The nanobody covered a stretch of helical surface on the flagellar protein FlgN from Clostridium, where leucines and isoleucines lay among charged side chains. Its CDR2 and CDR3 loops made most of the starting contacts. Every structure and binding outcome here is a computational estimate, and none was measured.

Target sequence: MKEELKDIMVKEYNALKNLLNSLDKQHQLFLQNDIFALENMVKVIENNNKSIAELEVERRKLVGANSMKDIINVFKDEELENNYRDINMLLQEIKFQKDSNELLFKQGLVFTNRVLNIFSPNRNLKTYNSLGKIGR

Starting nanobody: QVQLVETGGGLVQAGGSLRLSCAASGNILSSYDVGWFRQAPGKQRELVAAIYIGGIIYYADSVKGRFTISRDNTKGSVYLQMNSLKPEDTAVYYCAAGLFLGDGVAIDYWGRGTQVTVSS

In silico complex, binder last:
Amino acid sequence: MKEELKDIMVKEYNALKNLLNSLDKQHQLFLQNDIFALENMVKVIENNNKSIAELEVERRKLVGANSMKDIINVFKDEELENNYRDINMLLQEIKFQKDSNELLFKQGLVFTNRVLNIFSPNRNLKTYNSLGKIGR
Amino acid sequence: QVQLVETGGGLVQAGGSLRLSCAASGNILSSYDVGWFRQAPGKQRELVAAIYIGGIIYYADSVKGRFTISRDNTKGSVYLQMNSLKPEDTAVYYCAAGLFLGDGVAIDYWGRGTQVTVSS
């Protein structure tokens, strides 16, 4: 179990790094207003999250109801503890980047809607399903 | 700001059923993993069921085959159908949204919880 858990956590770390890289690219695409690339990035990020979810389900099947804190205290393995700490730090970076991208997206979307509504009140904006959001 | 509001808890006889609902403001279903945790008195909070981004569904072994998680993207709602309830299912059930990895450090939003009590 210990060696399998370490292997899963290394894979989780790498999958999280891929997600962070995709979120960094998403941020740059918002700044560039590249709408087609942003649509493609939605699918890339969805695939990143699917890979993370598959690994997390594997980890949960392996550890059952036990918390990682409890497992680390039982095994007292330095590599396992370092992997856990590195993943948690990476999750905080991902959360920060996601929040930053959402703020930038909302500010840009609100401005665009207001400008279009001033000049074309009958024009409806398309739905945001391709970006994973609903509504206008 | 996303807010999560749970409904559907209550008292039920063993063998009975309940359906929990979690209403969400905003576009939660496309941006987050969503799911249900529960916490019984004196125990740690545990993940019961989740729908991950990309559609992967997880159930804890203790509820597999009895509970069904689903979502309605048009309403922004998440549901937990709980059948064949047992006294050990008694807990406060919380709706959650975020990145469901590890001990929940990356979960962005928690509901206030709804009590489920299963009497023998």

Numbering runs sequentially along each chain and follows no antibody scheme. All swaps were in the binder, and each mutant was built from and compared with the reference, meaning the best design up to that point.

## Mutant 1: Phe100 and Leu101

Swapping phenylalanine 100 to glycine and leucine 101 to phenylalanine reduced predicted binding. Both CDR3 residues had only grazed target Glu56, and the mutant could not be placed reliably. Glycine may have loosened the loop or the new ring crowded it, but the old contacts explained little.

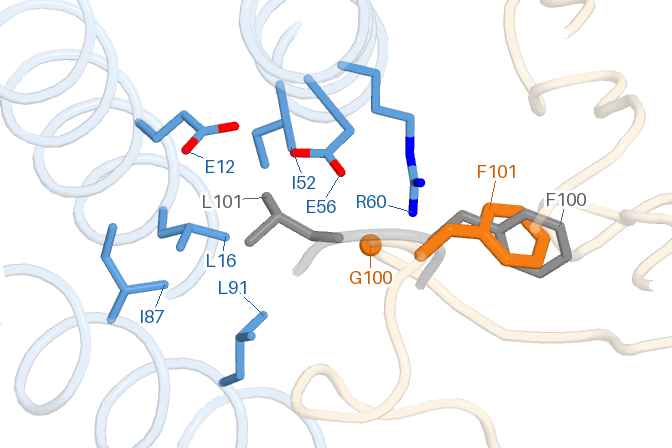
Phenylalanine 100 to glycine and leucine 101 to phenylalanine, overlaid on the earlier pose near target Glu56 and Leu91, with old side chains gray, new ones orange and target residues blue. Each close-up shows one of several predicted models, with close polar atoms joined by dashes; some don't hold up in repeat predictions, and the text doesn't count them.

## Mutant 2: Tyr58

Tyrosine 58 to asparagine gave a much poorer predicted binder. The CDR2 tyrosine had rested against target Arg60, and no dependable pose remained. An aromatic face suits arginine's flat, charged end, and a small amide probably could not stand in for it.

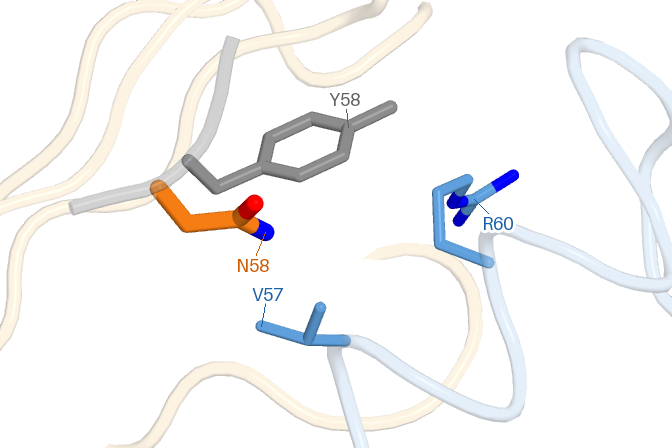
Tyrosine 58 to asparagine, beside target Val57 and Arg60.

## Mutant 3: Phe100 and Asp103

With phenylalanine 100 to methionine and aspartate 103 to glutamate, predicted affinity increased. The pose shifted, and flexible Met100 settled against target Leu16, Ile52, Glu56 and Leu91, where phenylalanine had hardly made contact. Asp103 had hydrogen-bonded to target Tyr84 and the Met68 backbone; the longer glutamate instead formed a salt bridge with target Arg59.

Binder Tyr52 also gained a hydrogen bond to target Glu56, while binder Ile53 left target Asn49. Either swap could have driven the gain, and both were carried into the new reference.

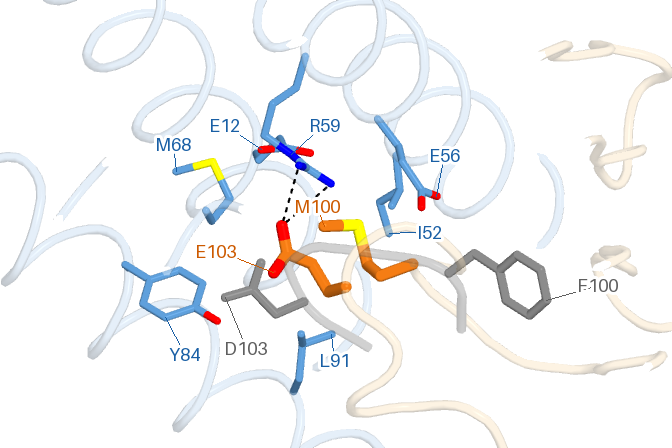
Phenylalanine 100 to methionine and aspartate 103 to glutamate, among target Ile52, Arg59, Tyr84 and Leu91.

## Mutant 4: Ser30 and Tyr52

The calculation strongly disfavored serine 30 to arginine with tyrosine 52 to glutamate, and yielded no trustworthy pose. Ser30 in CDR1 had lacked a stable contact, whereas Tyr52 in CDR2 had covered target Ala53, Glu56 and Val57. Replacing that ring with an acid beside Glu56 seemed the likelier problem.

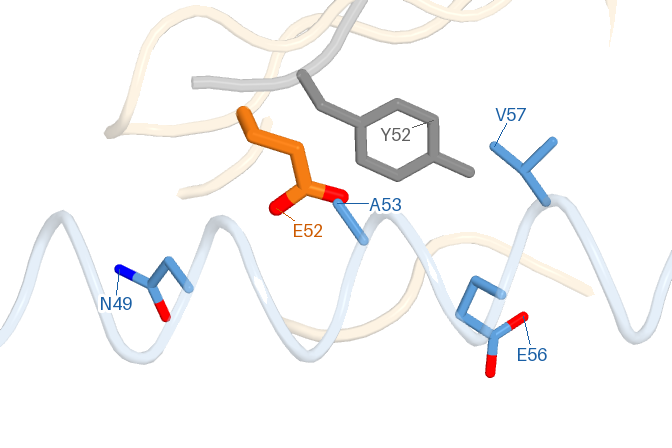
Tyrosine 52 to glutamate, near target Ala53, Glu56 and Val57.

## Mutant 5: Gly102 and Glu103

Predicted binding fell sharply with glycine 102 to glutamine and glutamate 103 to arginine. The Gly102 backbone had hydrogen-bonded to target Glu56, and Glu103 had paired with target Arg59. The mutant's placement was uncertain, but the charge reversal could have turned attraction into repulsion. Glutamine's share was unknown.

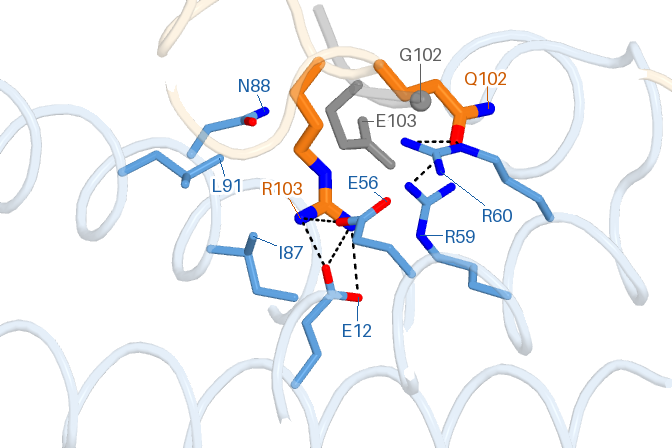
Glycine 102 to glutamine and glutamate 103 to arginine, near target Glu56, Arg59 and Arg60.

## Mutant 6: Tyr52 and Asp108

Tyrosine 52 to arginine plus aspartate 108 to isoleucine made a far poorer predicted binder, with no reliable pose. The swaps removed both the ring over target Ala53 and Val57 and the CDR3 acid that had formed salt bridges with target Lys95 and Lys98. Either loss might have been enough.

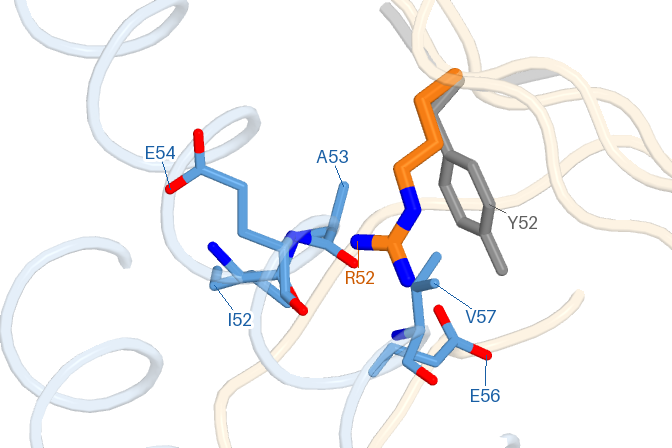
Tyrosine 52 to arginine, overlaid on the earlier pose near target Ala53, Glu56 and Val57.

## Mutant 7: Tyr32 and Leu99

After tyrosine 32 to phenylalanine and leucine 99 to aspartate, predicted affinity decreased steeply and the binding mode was unresolved. Tyr32 in CDR1 had held no lasting contact, but Leu99 in CDR3 had nestled among target Leu19, Ile52, Leu91 and Ile94. Burying a charge in such an oily patch is costly, which made aspartate the main suspect.

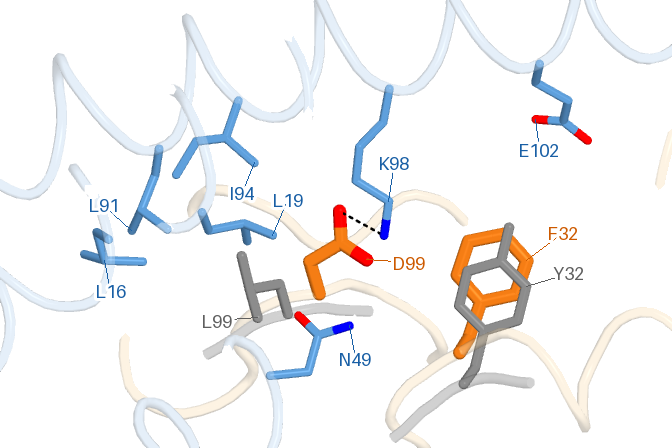
Leucine 99 to aspartate and tyrosine 32 to phenylalanine, with target Leu19, Leu91 and Ile94.

## Mutant 8: Gly102

Glycine 102 to tyrosine produced a much better predicted binder. Glycine had offered only a backbone hydrogen bond to target Glu56. Tyrosine kept that, added another to target Arg60, and packed against target Glu12, Arg59, Met68, Tyr84 and Ile87, also hydrogen-bonding to Glu12. A large ring with a polar tip apparently suited this partly oily, partly charged pocket.

The pose moved, bringing binder Ser31, Tyr32 and Leu47 against target Lys133, Leu131 and Arg60, respectively. Binder Tyr52 lost target Glu56, and binder Leu99 lost target Leu91. This mutant became the reference.

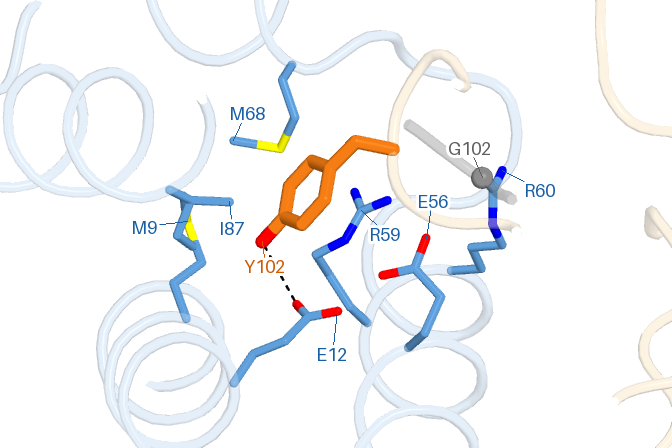
Glycine 102 to tyrosine, among target Glu12, Arg59, Met68 and Ile87.

## Mutant 9: Ile56 and Tyr58

Predicted binding was essentially unchanged by isoleucine 56 to valine with tyrosine 58 to tryptophan. In CDR2, the shorter valine kept target Ala53 but lost Glu54, while tryptophan stayed on target Arg60 and reached Val57. Contacts came and went elsewhere too, so gains and losses may have cancelled. Neither swap was kept.

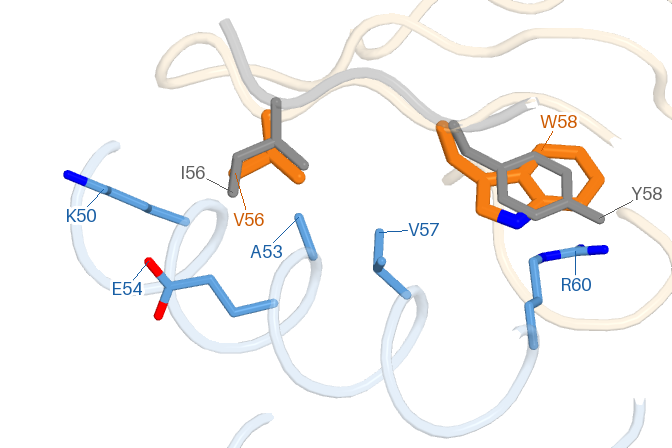
Isoleucine 56 to valine and tyrosine 58 to tryptophan, along target Ala53, Glu54, Val57 and Arg60.

## Mutant 10: Tyr52 and Tyr102

Tyrosine 52 to phenylalanine together with tyrosine 102 to serine was heavily disfavored by the calculation. No credible pose emerged. Phenylalanine retained the kind of ring that had lain on target Ala53 and Val57, whereas serine was too short to fill the pocket around target Met68 and Ile87, probably the greater loss.

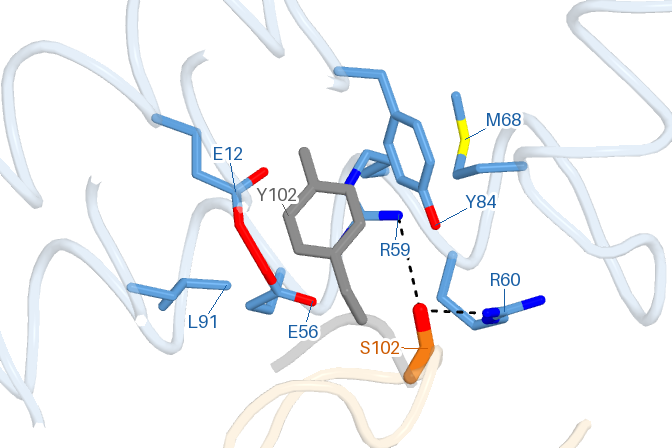
Tyrosine 102 to serine, near target Glu12, Arg59, Met68 and Tyr84.

## Mutant 11: Met100 and Tyr102

Methionine 100 to glycine and tyrosine 102 to glycine greatly reduced predicted binding and left the pose undetermined. In this reference, Met100 only brushed target Glu56 and Arg60. Losing the Tyr102 ring undid the earlier pocket-filling swap and likely mattered more, though the glycines may also have made CDR3 floppier.

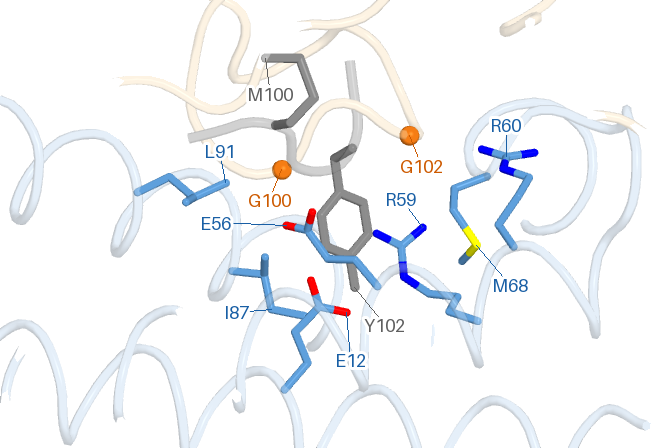
Methionine 100 and tyrosine 102 each to glycine, near target Glu12, Glu56, Arg60 and Met68.

## Mutant 12: Tyr52 and Leu101

Combining tyrosine 52 to isoleucine with leucine 101 to arginine lowered predicted affinity drastically. Leu101 had by now been packing against target Ile52, Glu56 and Leu91, a largely greasy spot for a long cation. Isoleucine also lacked the flat face that Tyr52 had laid on target Ala53 and Val57. With no convincing pose, both explanations stayed tentative.

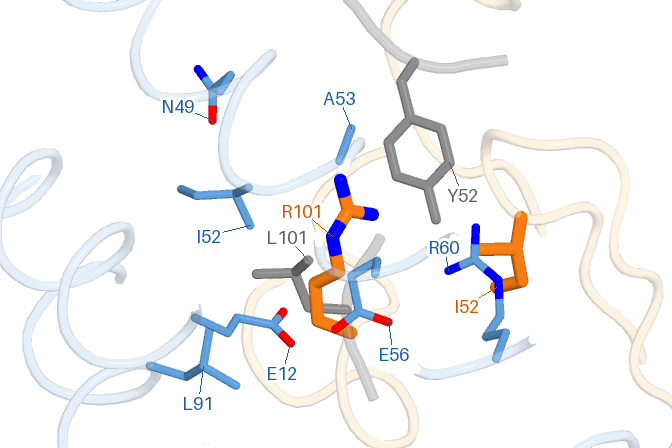
Tyrosine 52 to isoleucine and leucine 101 to arginine, near target Ile52, Ala53, Glu56 and Leu91.

## Mutant 13: Ile53 and Leu101

Isoleucine 53 to valine with leucine 101 to valine improved predicted binding. Position 53 in CDR2 went from skimming target Leu131 and Lys133 to having no persistent contact. Val101 kept target Glu56 and Leu91 but gave up Ile52, while binder Tyr102 newly reached Leu91. The smaller neighbor may have let that ring seat better, although neither swap was tested alone. Both entered the reference.

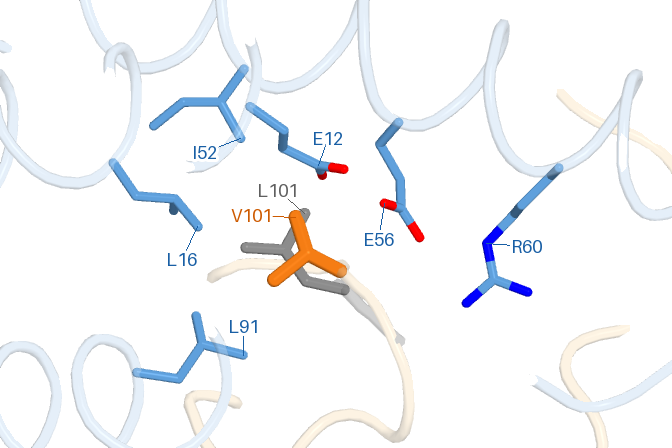
Leucine 101 to valine, beside target Ile52, Glu56 and Leu91.

## Mutant 14: Asp108

Aspartate 108 to tyrosine, on its own, gave a far poorer predicted binder. The ring leaned on target Lys95 but could not replace the salt bridges to Lys95 and Lys98. Binder Ala106 also lost its backbone hydrogen bond to Lys98, and binder Leu99 and Tyr102 shed some packing, despite new contacts from binder Glu103. Pairing with the lysines apparently outweighed any repulsion between the aspartate and nearby target Asp99.

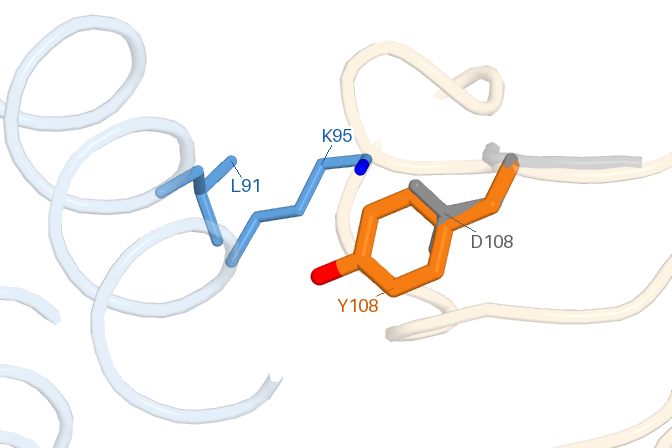
Aspartate 108 to tyrosine, with the old binder overlaid on the new pose near target Leu91 and Lys95.

## Mutant 15: Tyr58

Predicted affinity decreased with tyrosine 58 to glycine. The packing on target Arg60 disappeared with nothing in its place, supporting a role for the ring. The penalty was milder than asparagine's had been, perhaps because this reference was better anchored through CDR3.

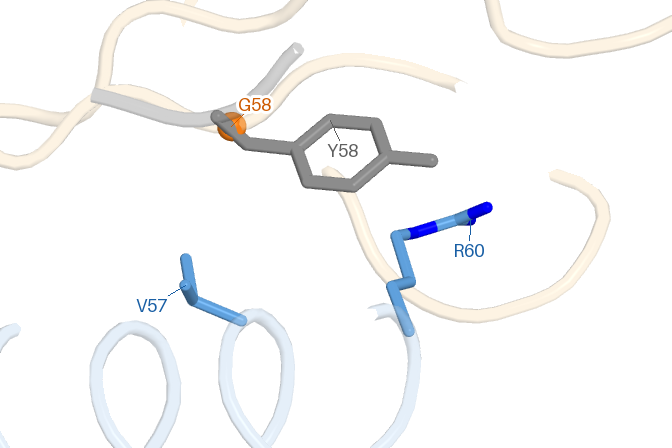
Tyrosine 58 to glycine, beside target Val57 and Arg60.

## Mutant 16: Leu99 and Val105

The calculation disfavored leucine 99 to isoleucine paired with valine 105 to aspartate. Ile99 touched target Lys98 instead of Leu19, Ile52 and Ile94, suggesting that shape mattered as well as oiliness. Further along CDR3, Val105 had packed on target Leu91, whereas aspartate only grazed Asn88, Gln92 and Lys95. Both swaps gave up hydrophobic packing, and new backbone hydrogen bonds elsewhere apparently did not compensate.

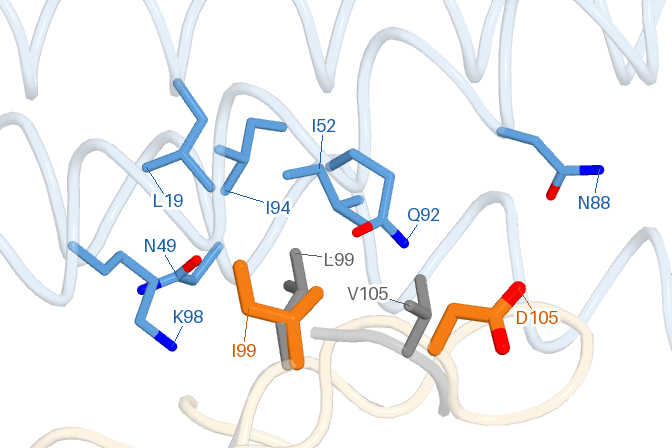
Leucine 99 to isoleucine and valine 105 to aspartate, near target Leu19, Asn88, Ile94 and Lys98.

## Mutant 17: Val34 and Tyr102

Valine 34 to asparagine with tyrosine 102 to serine caused a large drop in predicted binding. Position 34 in CDR1 had no regular target contact before or after, though it could have affected folding. Ser102 preserved the backbone hydrogen bonds to target Glu56 and Arg60 and added a bond to Asn88, but lost the ring's packing and its bond to Glu12. Hydrogen bonds alone seemed a poor substitute for filling the pocket.

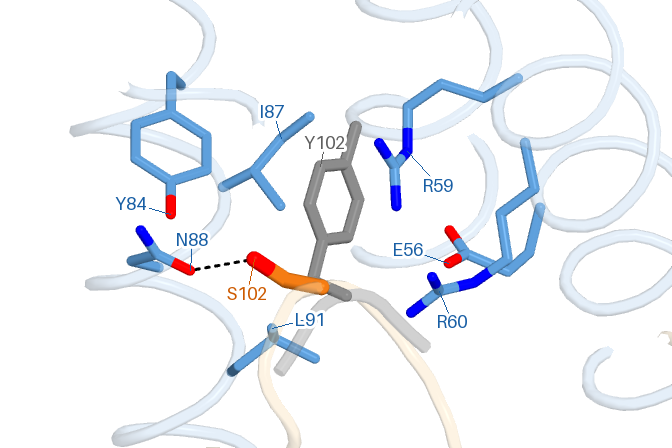
Tyrosine 102 to serine, among target Glu56, Arg60, Ile87 and Asn88.

## Mutant 18: Ile56 and Tyr58

Isoleucine 56 to lysine and tyrosine 58 to phenylalanine reduced predicted binding. The pose shifted, and Lys56 traded target Ala53 for Val57, staying against Glu54 without forming a salt bridge. Phe58 still lay on target Arg60, and binder Tyr52 gained contacts, so the contacts did not clearly explain the decline.

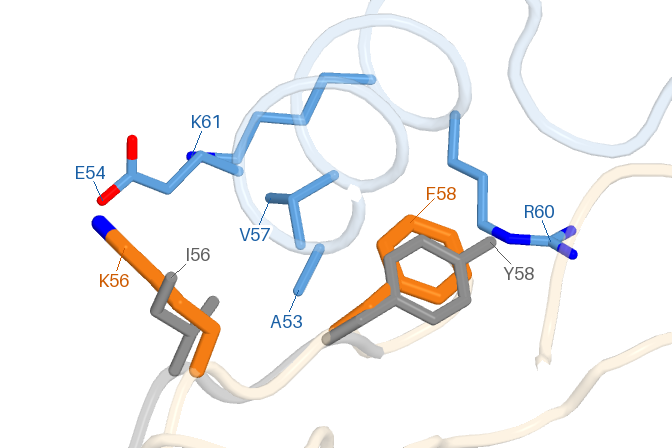
Isoleucine 56 to lysine and tyrosine 58 to phenylalanine, along target Ala53, Glu54, Val57 and Arg60.

## What the predictions favored

The best design was mutant 13, a far better predicted binder than the start, with a confidently modelled interface. It carried isoleucine 53 to valine, phenylalanine 100 to methionine, leucine 101 to valine, glycine 102 to tyrosine and aspartate 103 to glutamate.

Final nanobody: QVQLVETGGGLVQAGGSLRLSCAASGNILSSYDVGWFRQAPGKQRELVAAIYVGGIIYYADSVKGRFTISRDNTKGSVYLQMNSLKPEDTAVYYCAAGLMVYEGVAIDYWGRGTQVTVSS

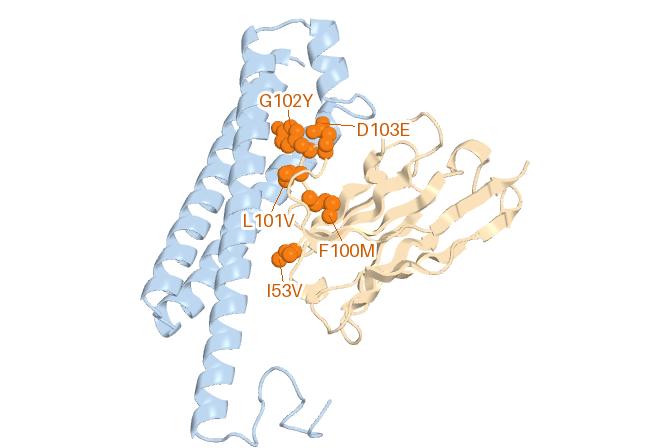
The whole final complex, with the target pale blue, the binder pale orange and side chains that differ from the start as orange spheres.

The predictions favored a hydrophobic CDR3 center with acidic partners nearby. Single swaps gave the clearest support for tyrosine at binder position 102, filling the pocket around target Glu12, Met68 and Ile87, and for aspartate at 108, facing target Lys95 and Lys98. Paired swaps pointed to leucine at 99 for the target's Leu19, Ile52 and Ile94 patch, and compact hydrophobic residues at 101 and 105 against target Leu91. Glutamate at 103 ended up hydrogen-bonded to target Tyr84.

In CDR2, the calculation favored an aromatic ring at 58 over target Arg60 and, less certainly, tyrosine at 52 and an aliphatic residue at 56 on target Ala53. The changes to avoid were shrinking residue 102 or 58, removing the acid at 108 and, judging from paired swaps, reversing the charge at 103 or putting charges at 52, 99, 101 or 105.